# Mutational analysis of a minibinder against an HNH endonuclease

The target was an HNH endonuclease, or possibly one domain of it.

Target sequence: MGKNWDWSYQKGREKRMELEVDARMHNMPFDPRKIPLHSHCGTMQSHFNKGWQSVRAIDIQLRVDGQQSYKNAREALKKRFGESNGR

Starting binder sequence: MSEEEEEIKEIIELIEELIKFLEEEPDSPLDPESMIKLDEEHARQVKRYIRELEEEGVDSELLRRLTEVGKEYEEALEEFIEAQRRRREEEQ

Computed backbone of the complex, before any changes:
Amino acid sequence: MGKNWDWSYQKGREKRMELEVDARMHNMPFDPRKIPLHSHCGTMQSHFNKGWQSVRAIDIQLRVDGQQSYKNAREALKKRFGESNGR
Amino acid sequence: MSEEEEEIKEIIELIEELIKFLEEEPDSPLDPESMIKLDEEHARQVKRYIRELEEEGVDSELLRRLTEVGKEYEEALEEFIEAQRRRREEEQ
Repeated sequence: MGKNWDWSYQKGREKRMELEVDARMHNMPFDPRKIPLHSHCGTMQSHFNKGWQSVRAIDIQLRVDGQQSYKNAREALKKRFGESNGR
Repeated sequence: MSEEEEEIKEIIELIEELIKFLEEEPDSPLDPESMIKLDEEHARQVKRYIRELEEEGVDSELLRRLTEVGKEYEEALEEFIEAQRRRREEEQ
């Protein structure tokens, strides 16, 4: 019983992070007031909404910074090893 | 420092960044399956590169370091894959 509500809360945080980080990475606008439908169960949706709303700007910025560093490292490796396949 | 040694050092630093992300982001990024596929390919490429350096007779501290970091990368990736599998089981 409590696991489903905690699960919904964590899904709210995860989806907020997913969508806002993706928008930041693509220079797209993001509206944190538009919360997605997670469940037709009102209690589960309420916990999802709380998780979504609990995400702070610093949380997003840290994930964007980490994602960018990871992406840059992958591209650099691809360039070093991929060139032997290309031309 | 030679061009080869500088390249080895740069690859070590890149792998360390990949390891850091894998260890610090236990909750899935946007597309974990695609991420895993790319990291598996990079891990294979790193192992091949190490083998090529060994065949060329390279015997340096940087090559030993690269070998250690490559193993750490494989271990971090295995732990990440297992963490994703556990999350799927918990959602069932």

Every structure and binding outcome described here was computed, and none was measured.

(1) The first variant was I11V/E25F. Binder I11, in helix 1, rested against target R80, and binder E25, in a loop, formed a salt bridge with target R63. Applied to the starting design, the pair was predicted to favor binding, and the variant became the incumbent. V11 only grazed target L77, R80 and F81, while F25 lay against R63. An aromatic ring may suit that arginine better than a charge partner does, although the two mutations were not separated.

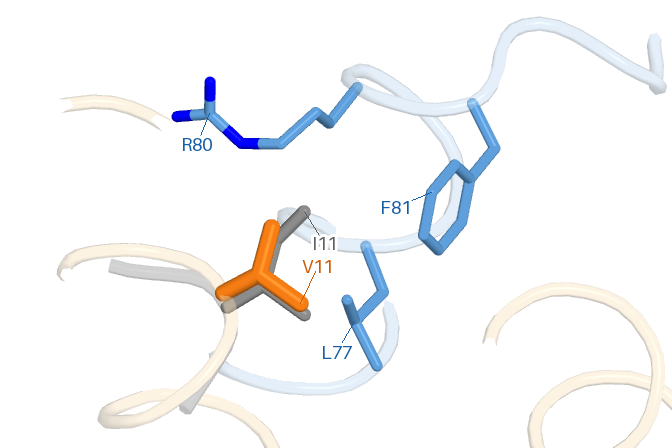
I11V beside target L77, R80 and F81, with the old side chain in gray, the new one in orange and target residues in blue. Each close-up shows one of several predicted models, with close polar atoms joined by dashes; only those that persist from model to model count as bonds in the text.

(2) L14V/L18Y/L38Q replaced three binder leucines. In helix 1, L14 touched target A73, A76 and L77, and L18 touched Y70, A73, R74 and L77; in helix 2, L38 met R74. The model indicated a greatly weakened interface, and the variant was discarded. It could not be placed reliably on the target. Changing size and polarity together probably spoiled the fit to this largely nonpolar patch.

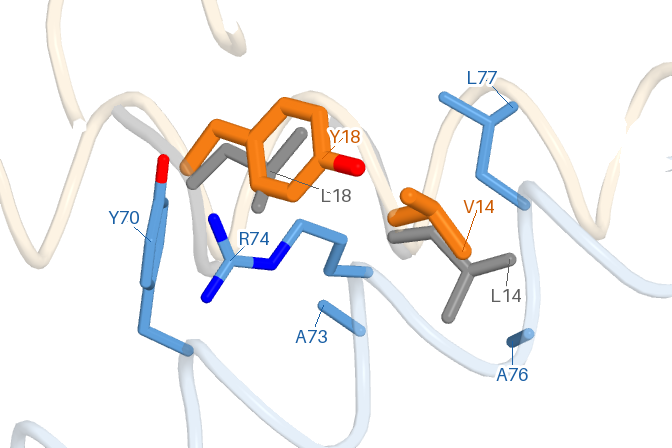
L18Y and L14V with target Y70, A73, R74, A76 and L77.

(3) In D39Y/E91F, two acidic binder residues became aromatic. D39, in helix 2, hydrogen-bonded to target Y70, and E91, in helix 3, paired with target K11 while lying near the like-charged E14. The variant was expected to bind much more weakly than the incumbent and was dropped. No dependable complex emerged, possibly because neither ring could replace a carboxylate's polar interactions.

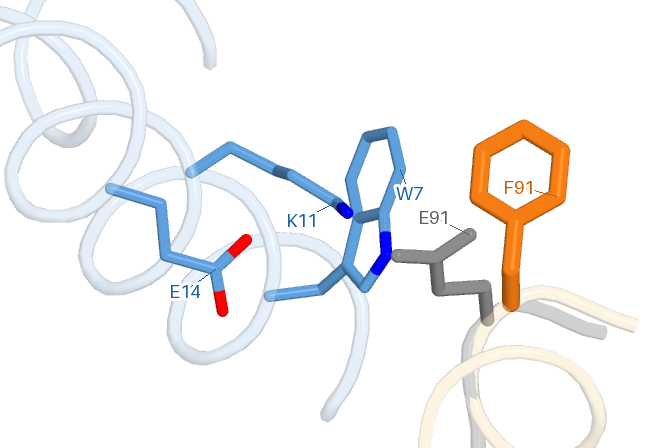
E91F, laid onto the earlier design's pose, with target W7, K11 and E14.

(4) F21L/S28E altered binder F21, which spanned target R63, G66, Q67 and Y70 from helix 1, and the loop residue S28, which made a backbone hydrogen bond with R63. Predicted binding fell far below that of the incumbent, which was retained. The binding position became uncertain. Leucine may cover the flat surface around target G66 less well than a ring, though the added glutamate could also have contributed.

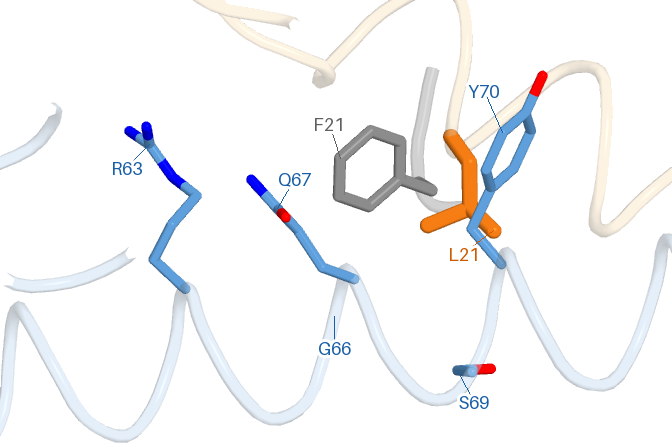
F21L with target R63, G66, Q67, S69 and Y70.

(5) R48G/E91D combined a mutation at binder R48, a helix 2 residue without steady target contact, with a shortening of binder E91, the partner of target K11. The variant showed better predicted binding and became the incumbent. D91 kept the salt bridge and added a hydrogen bond to target W7, although binder R87 now approached the like-charged K11. The shorter acid plausibly sat better between its partners, but an indirect effect of G48, which also lacked steady contact, could not be excluded.

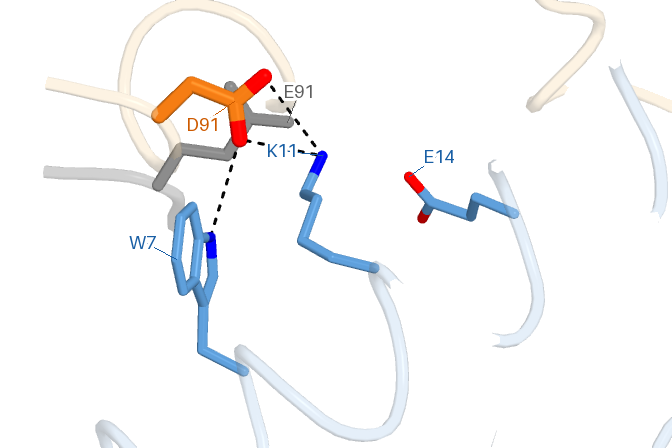
E91D with target W7, K11 and E14.

(6) V11R/L18K placed positive charges in helix 1, where binder V11 now contacted target F81 and binder L18 lay against Y70, A73, R74 and L77. Applied to the incumbent, these mutations were predicted to disfavor binding strongly, and neither was kept. The model found no trustworthy arrangement. Charges on this nonpolar surface would be costly to bury and might be repelled by target R74 and R80.

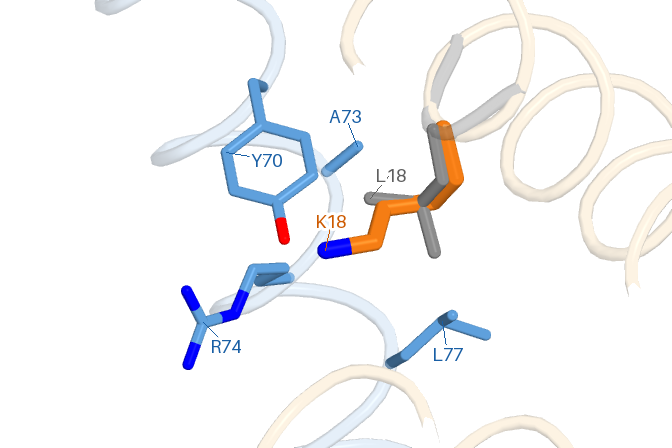
L18K, laid onto the earlier design's pose, with target Y70, A73, R74 and L77.

(7) Q45R/E90G/D91S changed binder Q45, which leaned on target F81 from helix 2, binder E90, which brushed target W7, and binder D91, which engaged W7 and K11. The modelled interface weakened, so the incumbent stood. R45 and G90 kept much the same contacts as their predecessors, but S91 had no steady partner. Losing the aspartate's interactions was the likeliest explanation.

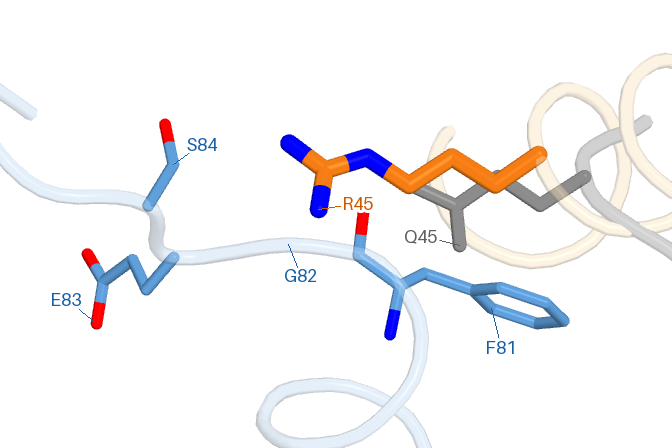
Q45R with target F81, G82, E83 and S84.

(8) L18M/F25E exchanged the binder leucine facing target Y70, A73, R74 and L77 for methionine and restored glutamate in place of the ring on target R63. Much weaker binding was expected, and the variant was rejected. M18 lost contact with R74, and E25 scarcely reached R63, without recovering its original salt bridge. Both sites appeared less well covered, and a new contact between binder H42 and target R74 evidently did not compensate.

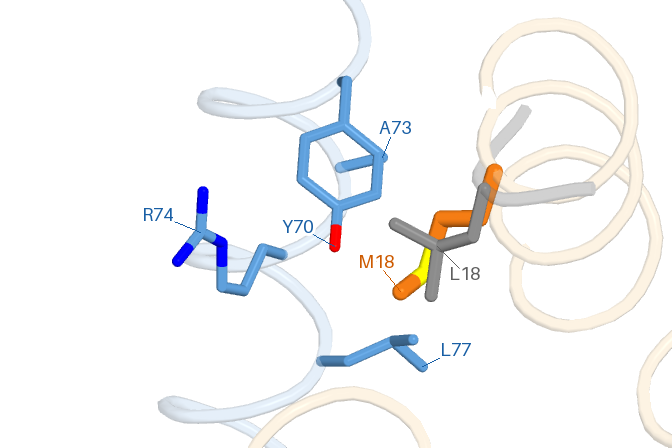
L18M with target Y70, A73, R74 and L77.

(9) L14F/P29W enlarged binder L14, seated against target A73, A76 and L77, and binder P29, a loop residue touching target E18. With both rings present, binding was expected to decrease sharply, and the incumbent was unchanged. No reliable placement was obtained. Phenylalanine may have crowded the target helix, or the loop may have depended on proline for its shape.

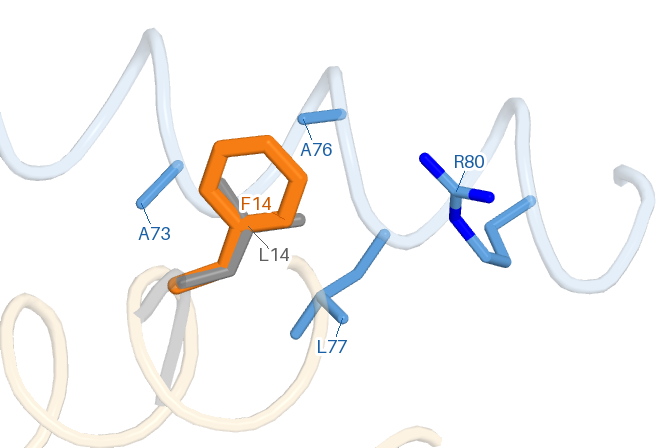
L14F with target A73, A76, L77 and R80.

(10) F25S/D39M/E90Y removed the binder's ring on target R63, its hydrogen bond to target Y70 and a glutamate at the edge of target W7. The variant showed far poorer predicted binding and was set aside. Its position on the target was unresolved. The combined loss at binder positions 25 and 39 offered a plausible cause, leaving the effect of Y90 unknown.

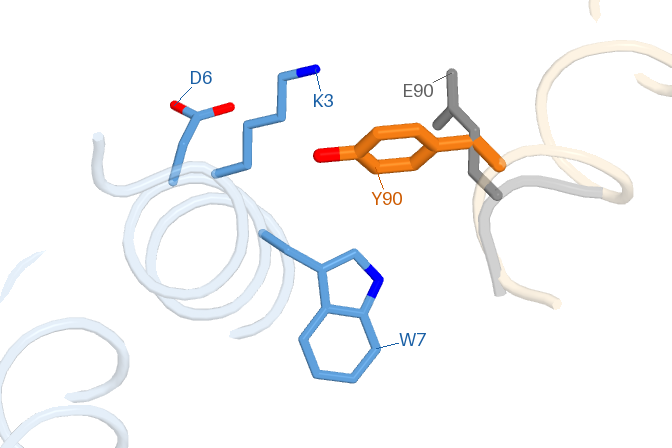
E90Y with target K3, D6 and W7.

(11) F25R/D39N revisited binder F25, against target R63, and binder D39, bonded to target Y70. The pair was computed to disfavor binding heavily and was not adopted. R25 still touched R63 but brought like charges together. N39 preserved the hydrogen bond, while binder M35 lost its contact with Y70. Repulsion between the arginines was a likely cause, although the aspartate's charge may also have mattered.

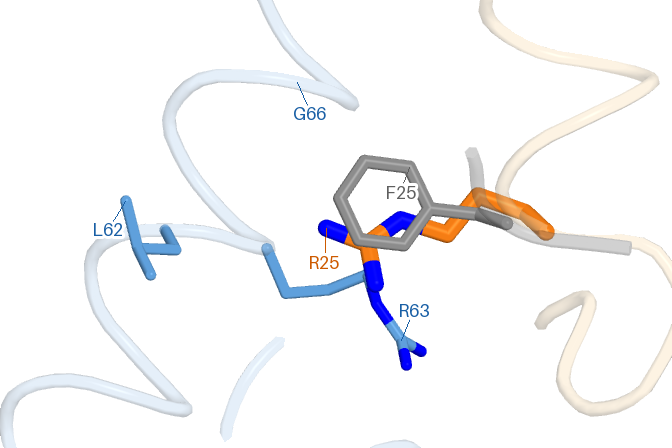
F25R with target L62, R63 and G66.

(12) S28Q/D91M replaced binder S28, by then only marginally touching target R63, and binder D91, the partner of target W7 and K11. The model indicated a much weaker interface, and the incumbent remained. Q28 was equally peripheral, M91 made no steady contact, and binder V11 lost target F81. As with serine, the result suggested that position 91 benefited from a carboxylate.

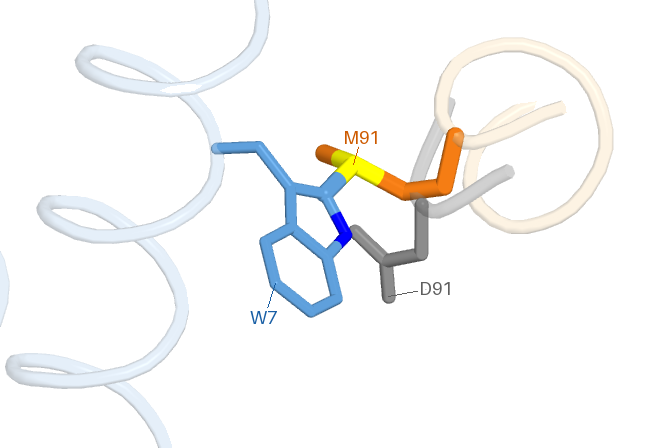
D91M near target W7, with the old binder laid onto the new pose.

(13) F25S/M35A/R87Q shortened three binder side chains: F25 on target R63, M35 on target Y70, and R87, which paired with target E14 but lay near K11. Far weaker binding than the incumbent's was predicted, and the variant was discarded. S25 and Q87 had no steady contacts, A35 only skimmed target Y70 and R74, and binder D91 lost its hydrogen bond to target W7. Any relief of repulsion from K11 was apparently outweighed by these losses.

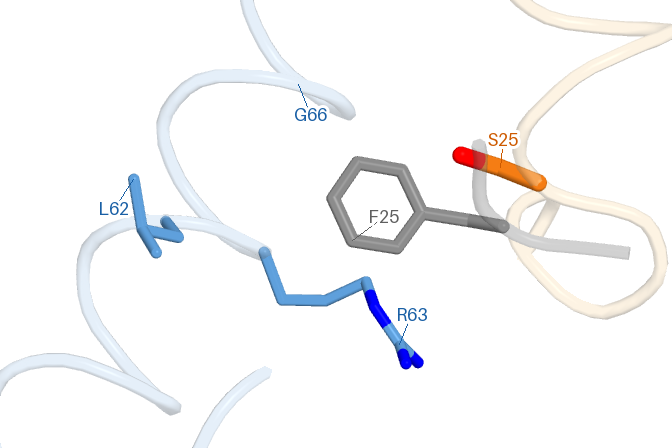
F25S with target L62, R63 and G66.

(14) E17P/S28V/L38W altered binder E17, which grazed target S69 and A73 from helix 1, binder S28, at the fringe of target R63, and binder L38, against target R74. Binding was expected to increase, and this variant became the incumbent. P17 settled against target A73, V28 met M17 and made a backbone hydrogen bond with R63, and W38 reached both R74 and L77. The added nonpolar contact probably outweighed the packing lost between binder E7 and target R80 and between binder L14 and target A73. No single mutation could be credited.

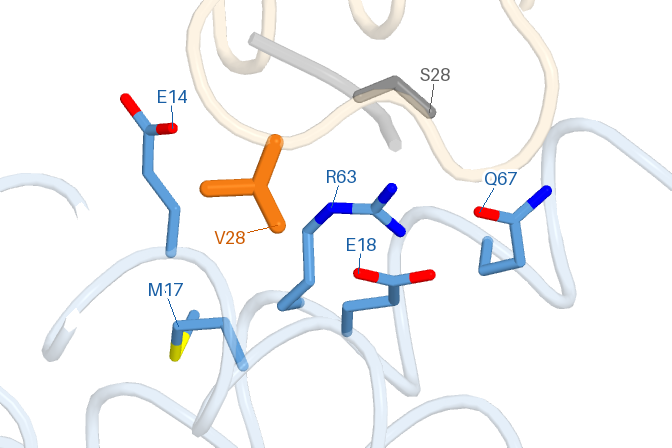
S28V with target E14, M17, E18, R63 and Q67.

(15) Y49F/D91E removed the hydroxyl from binder Y49, which met target F81 from helix 2, and lengthened binder D91, held by target W7 and K11. Predicted binding was poorer, and neither mutation was kept. F49 still met F81, but E91 had no steady partner, and binder F21 and V28 lost contacts with target R63, V28 also with M17. Side-chain length thus seemed to matter at position 91, although the distant losses had no clear explanation.

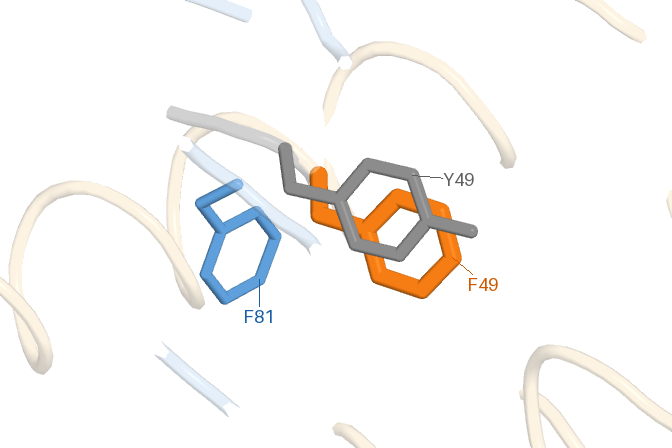
Y49F with target F81.

(16) E6R/L14A/W38V changed binder E6, which had no steady target contact, binder L14, against target A76 and L77, and binder W38, against R74 and L77. Applied to the incumbent, the set was predicted to disfavor binding and was dropped. R6 remained unengaged, A14 retained only L77, and V38 only R74. The smaller residues probably left the target helix underpacked, despite new contacts from binder L18 and H42.

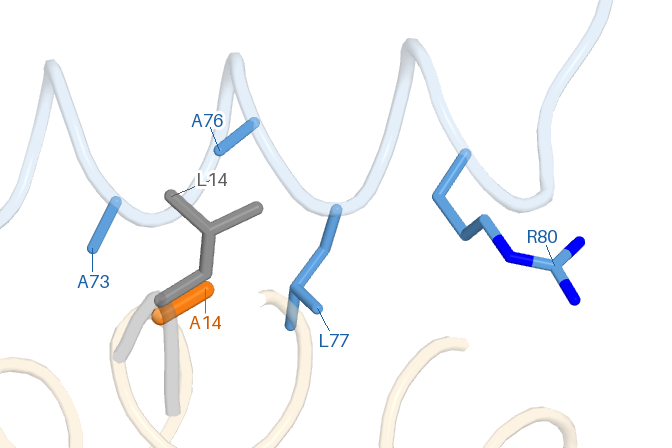
L14A with target A73, A76, L77 and R80.

(17) E10R/F25Y reversed the charge of binder E10, then without a steady partner, and added a hydroxyl to the binder ring on target R63. The model indicated a weaker interface, so the incumbent stood. R10 made no steady contact and Y25 still lay on R63, while binder V28 lost target M17. These contacts explained little, though a positive charge in the vicinity of target R80 may have been unfavorable.

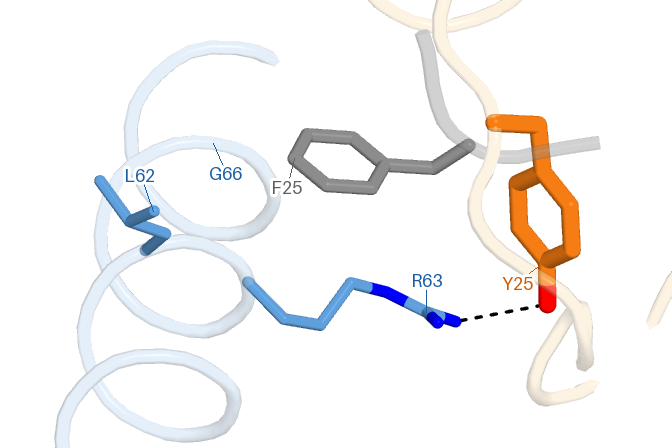
F25Y with target L62, R63 and G66.

(18) E10D/F21W/D27N altered the unengaged binder E10, binder F21, which spanned target R63, G66, Q67 and Y70, and the binder loop residue D27, which brushed target E14. The variant was expected to bind far more weakly and was rejected. D10 only grazed target R80 and N27 remained marginal, but W21 lost R63 and Q67, and binder E90 lost a backbone hydrogen bond with target W7. Tryptophan, like leucine, appeared to fit this site less well than phenylalanine.

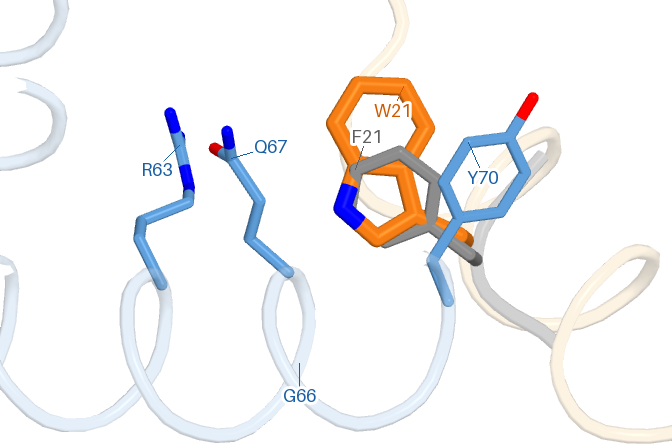
F21W with target R63, G66, Q67 and Y70.

(19) L30F/E41I changed binder L30, a loop residue touching target E18 and Q67, and binder E41, a helix 2 residue without steady contact. Predicted binding rose relative to the incumbent, and both mutations were kept. F30 lay against target Q67, Y70 and K71, whereas I41 only brushed S84. Binder F25 gained target L62, V28 gained E14, and P17 moved from A73 to S69, while binder L18 lost R74 and W38 lost L77. The ring's broader contact was the more plausible source of the gain, though it was not tested alone.

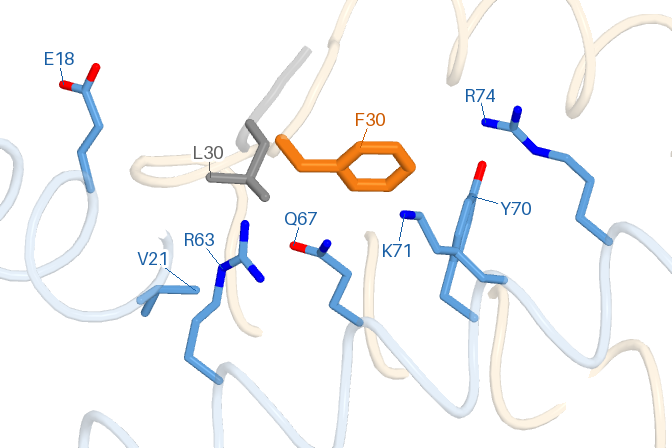
L30F with target E18, V21, R63, Q67, Y70, K71 and R74.

This last variant was the best overall, carrying I11V/E17P/E25F/S28V/L30F/L38W/E41I/R48G/E91D. Its interface was modelled with confidence, and its predicted binding was far better than that of the starting design.

Final binder sequence: MSEEEEEIKEVIELIEPLIKFLEEFPDVPFDPESMIKWDEIHARQVKGYIRELEEEGVDSELLRRLTEVGKEYEEALEEFIEAQRRRREEDQ

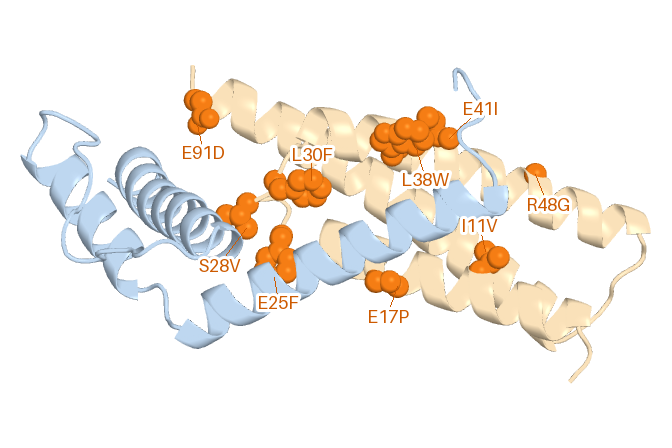
The final complex, with the target in pale blue, the binder in pale orange and side chains differing from the start as orange spheres.

The predictions favored close nonpolar coverage of the target helix from L62 to F81. Leucines at binder positions 14 and 18 covered the patch around target A73, and phenylalanines at 21, 25 and 30 covered the stretch from L62 to K71. Binder W38 and H42 lay along target R74, binder V11, Q45 and Y49 surrounded target F81, and binder V28 reached across to target E14 and M17. Polar contacts flanked this core in the final model: binder D39 with target Y70, E10 with R80, R87 with E14, and D91 with W7 and K11. At position 91, the short acid fared best.

The predictions disfavored variants that resized or charged the leucines at binder positions 14 and 18, replaced phenylalanine at 21 or 25, or gave up aspartate at 39 or 91. Positive charge facing the target's arginines appeared particularly unsuitable. Because every variant combined mutations, these preferences remain inferences, best supported where different substitutions at one position pointed the same way.